Scientist: The target is a bacterial ester cyclase.

Target sequence: MTNTDTSDLRKRREAVVNAHIEAEAVTHDVAAALATFHHPRYEVPAVGAVADGGEAVEGLLTLLLGAFPDFWLKRLATYHADDAVIVECKFGGTHRGTWAGIAPTGNQMEVQSALIFVFEGENLVCEKVYFDHATILRQLTPSA

Starting minibinder: DEMFREILPRLEAILERYGSAEEVAEALRELLKEFGLEAPEDFARKAAEALMESFDRSPYALAFNLQLTIVQLEQRRRRRERRQ

In silico complex, binder last:
């Protein structure tokens, strides 16, 4: 692959990532977020979850936006690997629905995260989400 | 919301009492019956197995996956109602 071909591929992958983040964190449009995948799949190790397929990913995004209807994401950096786009970010929202067994508190939540968007060519086939769940949990429970 | 407030301490108790995926899965099945939840047949086994593969045996991870299952059941219910 030439340098020009690599640059074009990176731009096309970033367009997919941008559309995904827009749907998830700005418009909160689950169907639009699903549509950015060639194969819908999330891996979220912090909560031991793998959502594979459209129904499962719809469920996961519905859970997220139910817990934090004003979910937001601020990008800090973007990196490219041979088969992935990696986004360092912060994300957060207001705790308005159940999250991991915790009833809504009204608290603000914010955590730093790394998102790994796995590609086959231009095709998004998985999003891997990494964050410190203990940091989220401390914000959603009373201080000990 | 109120159901999960009751469920989280129960999940903590299950994790403190039982050490195998099979025992945790059975306890989860019993908990689901107690709350009248019709989860997929293999939910409890899969949730327990995923938990035992992690080093952080967190009740919050179990609660998250139970919540995800309930959301999917609600999605299926809504689709069924639209077809009627």
């Amino acid at each position: 692959m030439t340098n020009t071909d690599t640059s074009d591929l990176r731009k096309r992958r970033e367009a997919v990532v941008n559309a995904h983040i827009e749907a998830e964190a700005v418009t909160h449009d689950v169907a639009a977020a699903l549509a950015t995948f060639h194969h819908p799949r999330y891996e979220v190790p912090a909560v031991g979850a793998v959502a594979d397929g459209g129904e499962a990913v719809e469920g996961l995004l519905t859970l997220l936006l139910g817990a934090f209807p004003d979910f937001w994401l601020k990008r800090l950096a973007t990196y490219h690997a041979d088969d992935a786009v990696i986004v360092e970010c912060k994300f957060g929202g207001t705790h308005r629905g159940t999250w991991a067994g915790i009833a809504p508190t009204g608290n603000q939540m914010e955590v730093q995260s790394a998102l790994i968007f796995v590609f086959e060519g231009e095709n998004l086939v998985c999003e891997k989400v990494y964050f410190d769940h203990a940091t989220i949990l401390r914000q959603l429970t009373p201080s000990a | 919301d109120e159901m999960f407030r009751e469920i989280l301490p129960r999940l903590e108790a299950i994790l403190e009492r039982y050490g195998s995926a099979e025992e945790v899965a059975e306890a989860l099945r019993e908990l689901l019956k107690e709350f009248g939840l019709e989860a997929p047949e293999d939910f409890a086994r899969k949730a327990a197995e995923a938990l035992m593969e992690s080093f952080d045996r967190s009740p919050y991870a179990l609660a998250f996956n139970l919540q995800l299952t309930i959301v999917q059941l609600e999605q299926r219910r809504r689709r069924r109602e639209r077809r009627q």

Colleague: The structures and binding effects here are all computed, and would take experiments to confirm.

Scientist: What happens with binder Val71 to Ile, in helix 4?

Colleague: Predicted binding is essentially unchanged. Ile keeps Val's contacts with target Gly59 and Thr62 and adds Leu63, but binder Leu68 loses that same leucine and binder Gln75 loses a backbone hydrogen bond. The starting design remains the parent.

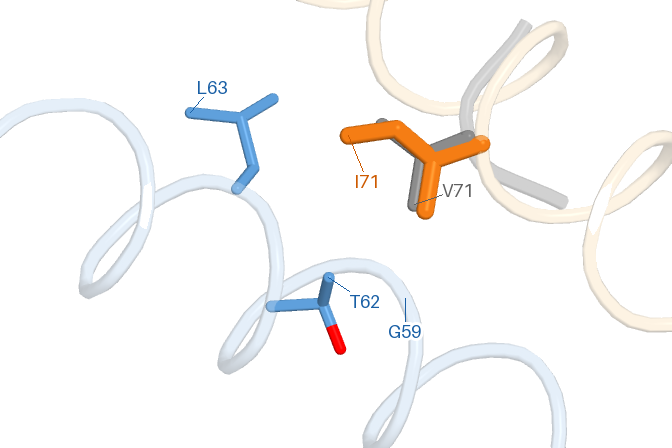
Val71 to Ile beside target Gly59, Thr62 and Leu63, with the old side chain gray, the new one orange and target residues blue. Dashes in these pictures mark polar contacts in a single prediction; the discussion ignores those that don't recur across predictions.

Scientist: And Leu68 to Phe, a turn earlier?

Colleague: Computed binding stays about level, so the change is not kept. The ring retains target Gly59 and Leu60, trading Leu63 for Ala51 and Ala56.

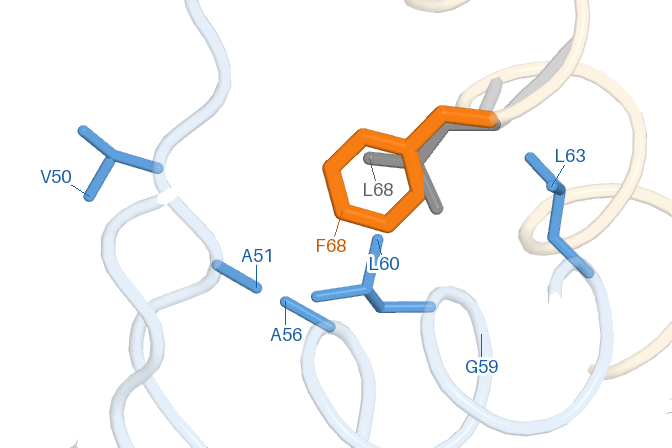
Leu68 to Phe among target Ala51, Ala56, Gly59, Leu60 and Leu63.

Scientist: What about Arg57 to Met in helix 3, with Asn65 to Gln in helix 4?

Colleague: Predicted affinity rises sharply, and this candidate becomes the parent. Arg57 had no stable contact, whereas Met rests against target Gly48. Gln65 gives up Asn's hydrogen bond to the target's Val47 backbone and only grazes Gly48 and Ala49. Binder Tyr60 also gains target Ala100, while some other contacts drop away. The new nonpolar packing may help, but neither change is tested alone.

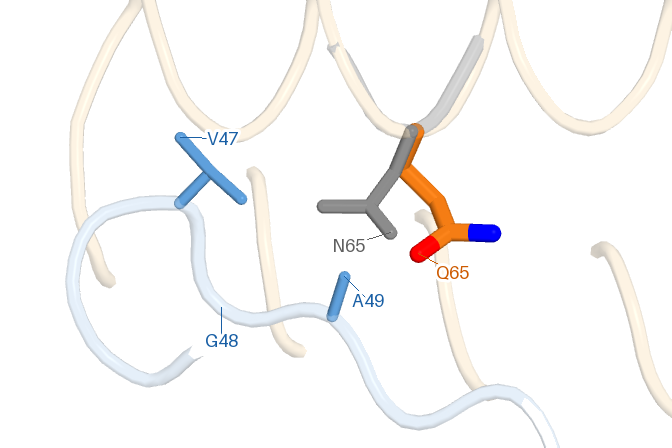
Asn65 to Gln beside target Val47, Gly48 and Ala49.

Scientist: How does Val71 to Met with Gln75 to His fare?

Colleague: It comes out far behind in the prediction. Met keeps target Thr62 but exchanges Gly59 for Leu63. Gln75 lay against target Glu58 and hydrogen-bonded to Thr62, while His just brushes Glu58. The binder shifts, and its Arg79 loses the salt bridges to target Glu55 and Glu58. Either change could be responsible.

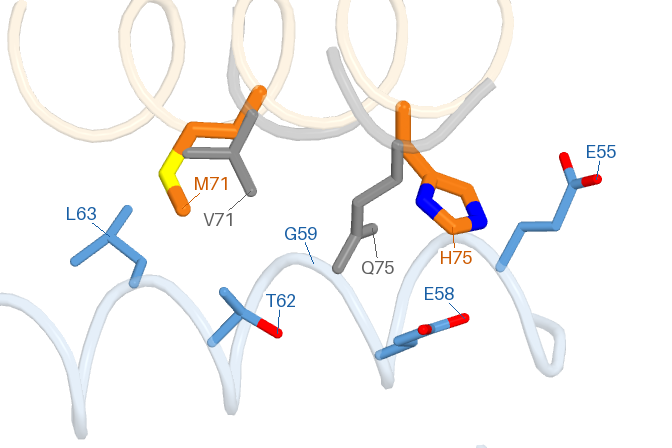
Val71 to Met and Gln75 to His near target Glu55, Glu58, Thr62 and Leu63.

Scientist: And Gln67 to Asn, also in helix 4?

Colleague: Computed binding goes down steeply. Gln sits against target Leu63 and Thr98 and hydrogen-bonds to the Thr98 backbone. With Asn, the binder docks differently and the amide bonds to the target's Val47 backbone instead. Asn is one methylene shorter, which suggests that reach matters here.

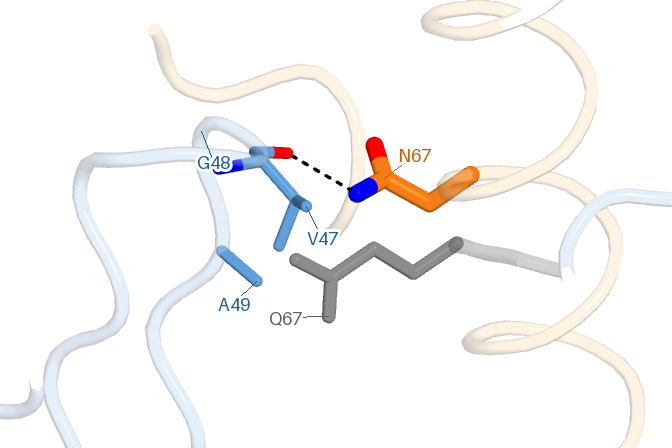
Gln67 to Asn near target Val47, Gly48 and Ala49, with the old binder laid onto the new pose.

Scientist: What of Ala63 to Tyr and Phe64 to Lys, in the same helix?

Colleague: The pair is predicted to be very harmful. In the parent, Ala63 touches target Ala100, and Phe64 nestles among target Val47, Ala49, Leu60, Leu63, Trp99 and Ala100. The candidate cannot be placed reliably. A charge probably suits that greasy patch poorly, and Tyr may crowd the space Ala occupied.

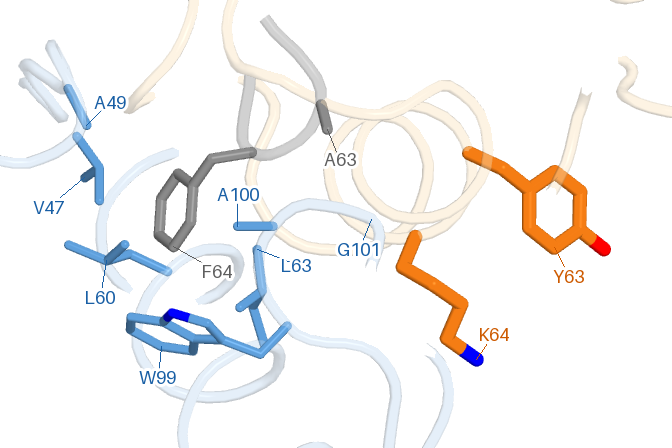
Ala63 to Tyr and Phe64 to Lys, laid onto the parent's pose near target Val47, Leu60, Leu63, Trp99 and Ala100.

Scientist: And Gln67 to Leu with Gln72 to Arg?

Colleague: Predicted binding is greatly reduced, and no dependable binding arrangement emerges. Leu cannot make Gln67's hydrogen bond to target Thr98, and Arg brings length and charge where Gln72 met target Ala56. Either might unsettle the interface.

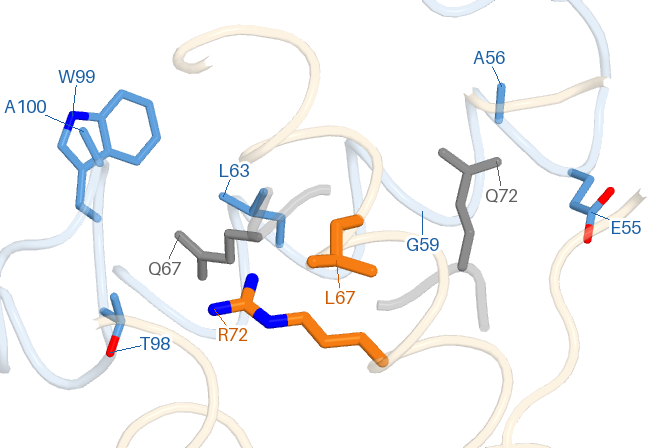
Gln67 to Leu and Gln72 to Arg, laid onto the parent's pose near target Glu55, Ala56, Leu63 and Thr98.

Scientist: What does Arg45 to Glu do, in helix 3?

Colleague: Predicted affinity falls a long way. Neither side chain has a lasting contact with the target, so direct contacts don't explain it. Elsewhere, binder Phe4, Met57 and Tyr60 lose packing, while Gln65 and Leu68 gain contacts. The charge reversal may act indirectly.

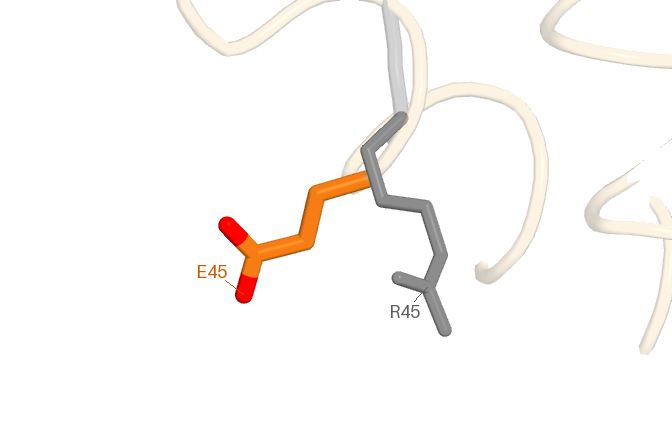
Arg45 to Glu, with the old binder laid onto the new pose and no target residue near enough to draw.

Scientist: How about Tyr60 to Met and Gln67 to His, both in helix 4?

Colleague: That candidate comes out behind in the prediction. Tyr covered target Ala100, Ile102 and Leu137, whereas Met keeps only Leu137 and adds His133. At binder position 67, His preserves the packing against target Leu63 and Thr98 but lacks the backbone hydrogen bond. Both losses could contribute.

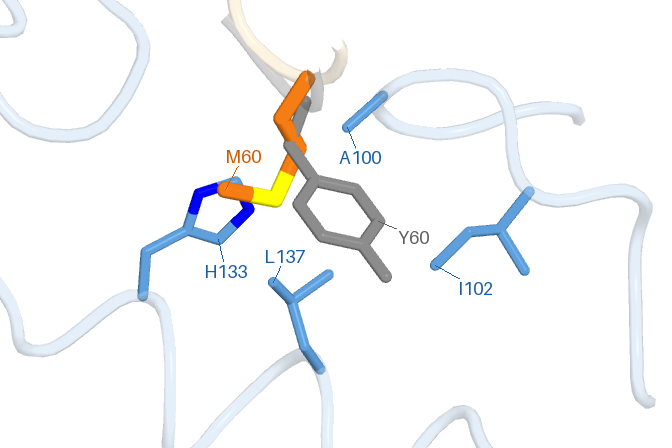
Tyr60 to Met among target Ala100, Ile102, His133 and Leu137.

Scientist: And Glu26 to Arg in helix 2, with Gln67 to Asn?

Colleague: Computed binding goes down heavily. Position 26 has no steady hold on the target either way. Asn67 again leaves target Leu63 and Thr98, now skimming Val47 and Ala49 as the binder shifts. Asn alone was very harmful in the prediction, so it may be explanation enough.

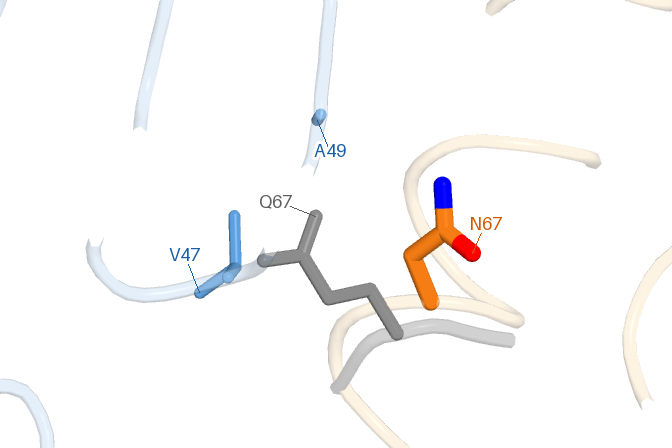
Gln67 to Asn near target Val47 and Ala49, with the old binder laid onto the new pose.

Scientist: What about Met57 to Trp?

Colleague: Predicted binding is reduced, so Met stays. Trp loses the contact with target Gly48 and makes only glancing ones with Pro45 and Ala46. A flexible, uncharged chain seems to fit against this glycine more readily than a bulky ring.

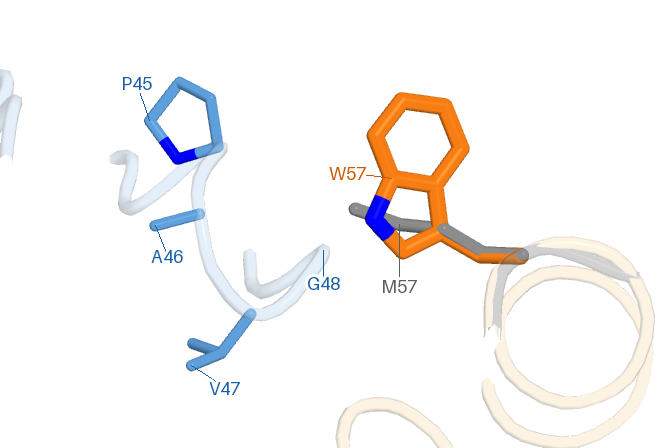
Met57 to Trp beside target Pro45, Ala46, Val47 and Gly48.

Scientist: And Leu68 to Phe on the current parent?

Colleague: Here computed binding goes up, giving a new parent. Leu touched only target Gly59 and Leu60, and Phe adds Ala51 and Ala56. Binder Gln75 also moves its hydrogen bonding from target Thr62 to the Glu55 and Gly59 backbones. In the starting design, the same change cost a contact with target Leu63. This time Leu has none to lose, which may explain the difference.

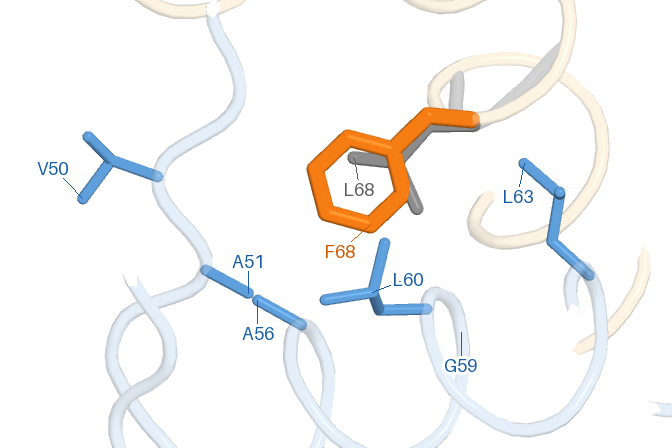
Leu68 to Phe with target Ala51, Ala56, Gly59, Leu60 and Leu63.

Scientist: How does Phe68 to Thr with Arg76 to Lys compare?

Colleague: It lands far behind in the prediction. Thr touches only target Leu63, abandoning the surface the ring covered, and binder Gln75 loses its backbone hydrogen bonds. Farther along helix 4, Lys keeps Arg's packing and salt bridge with target Glu55. That points toward Thr, without isolating it.

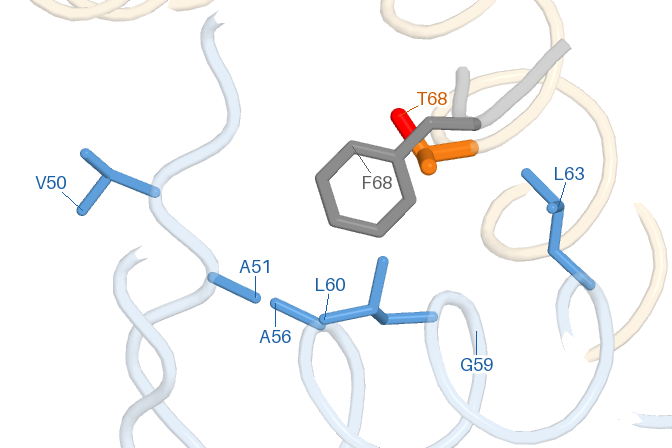
Phe68 to Thr among target Ala51, Ala56, Gly59, Leu60 and Leu63.

Scientist: And Phe68 to Leu with Arg79 to Leu?

Colleague: Predicted affinity falls. Leu68 picks up target Leu63 but loses Ala51 and Ala56, undoing the earlier gain. Leu79 cannot replace Arg's salt bridges with target Glu55 and Glu58, though its own share of the cost is unclear.

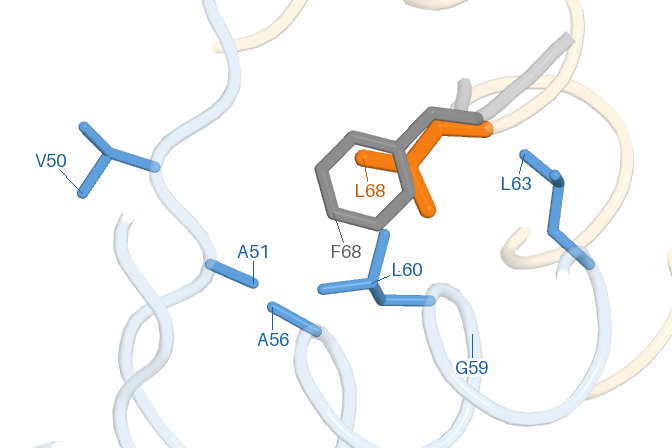
Phe68 to Leu among target Ala51, Ala56, Gly59, Leu60 and Leu63.

Scientist: What about Gln65 to Asn with Val71 to Ile?

Colleague: Together they are predicted to be helpful, and both pass into the parent. Where Gln made only faint contact, Asn restores the hydrogen bond to the target's Val47 backbone. Ile adds target Leu63 to Gly59 and Thr62. Binder Ala61 regains target Val47, and binder Gln75 switches back to target Thr62. Ile made little difference earlier, but may now complement Phe68, which leaves target Leu63 free. The credit can't be divided.

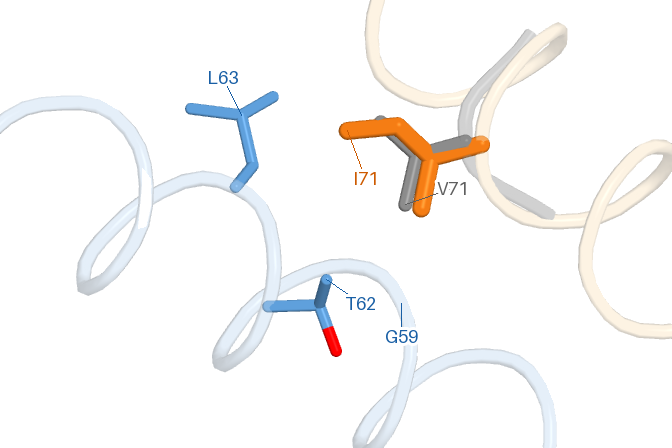
Val71 to Ile beside target Gly59, Thr62 and Leu63.

Scientist: And Tyr60 to Val with Asn65 to His?

Colleague: Computed binding goes down. Val keeps target Leu137 but loses Ala100 and Ile102. His retains the bond to the target's Val47 backbone, adds one to Gly48 and touches Ala49, while binder Ala61 and Phe64 lose some packing. The added hydrogen bonding apparently fails to offset the lost nonpolar contact.

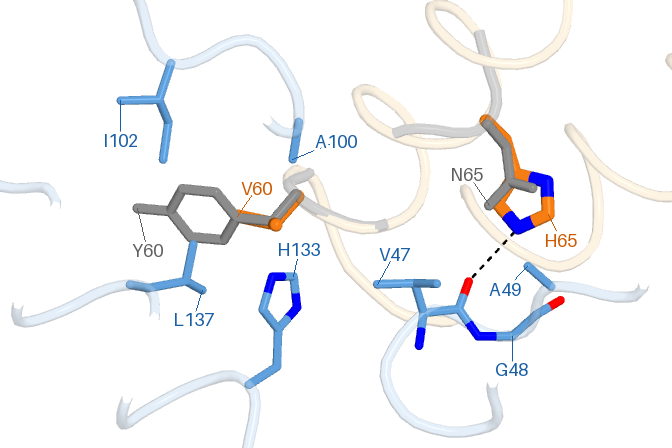
Tyr60 to Val and Asn65 to His near target Val47, Gly48, Ala49, Ala100, Ile102 and Leu137.

Scientist: What happens with Asn65 to Tyr and Gln72 to Asn?

Colleague: Predicted binding is much reduced. Tyr forfeits the bond to target Val47 and scarcely reaches Gly48. Gln72 rested on target Ala56, while the shorter Asn only skims that area. Binder Phe55 gains target Pro45 and Tyr130, but binder Phe4, Met57 and Arg76 lose packing. Either change may be the cause.

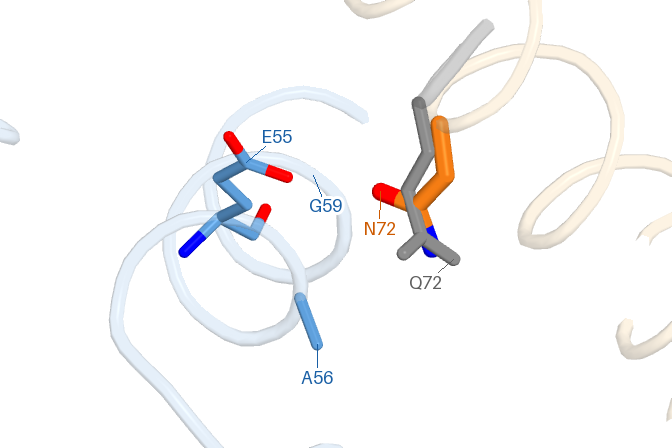
Gln72 to Asn near target Glu55, Ala56 and Gly59.

Scientist: Which design is best overall?

Colleague: The one carrying Arg57 to Met, Leu68 to Phe and Val71 to Ile, with Asn65 restored. It comes out far ahead of the start in the prediction, with a confidently modelled interface.

Its sequence: DEMFREILPRLEAILERYGSAEEVAEALRELLKEFGLEAPEDFARKAAEALMESFDMSPYALAFNLQFTIIQLEQRRRRRERRQ

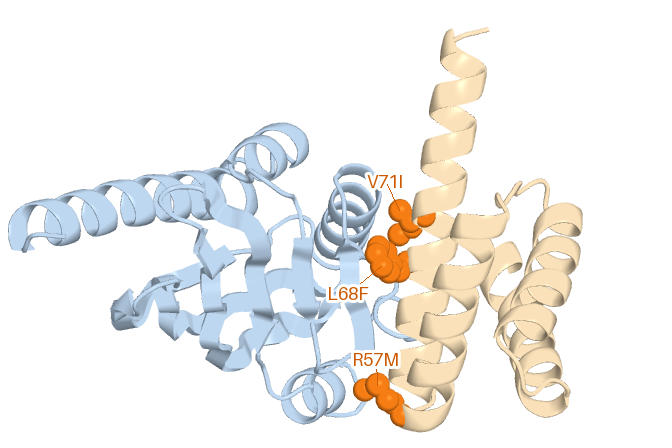
The final complex, with the target pale blue, the binder pale orange and side chains that differ from the start as orange spheres.

Scientist: So what does this target want from a binder?

Colleague: The predictions favor a broad nonpolar face on helix 4. Binder Phe64 fills the patch around target Leu60 and Trp99, and binder Tyr60 spans target Ala100, Ile102 and Leu137. Binder Phe68 reaches target Ala51 and Ala56, while binder Ile71 covers target Leu63. From helix 3, a flexible Met57 meets target Gly48.

They also favor polar side chains of suitable reach: binder Gln67 for the target's Thr98 backbone, Asn65 for its Val47 backbone, Gln72 beside its Ala56 and Gln75 for its Thr62. Positive residues at binder positions 76 and 79 face the acidic patch of target Glu55 and Glu58. Many of these preferences rest on paired changes.

The clearest things to avoid, by these predictions, are Asn at binder position 67, Trp at 57 and Glu at 45, although that position has no steady target contact. Less directly, they argue against a charge at 64 and smaller side chains at 60 or 68.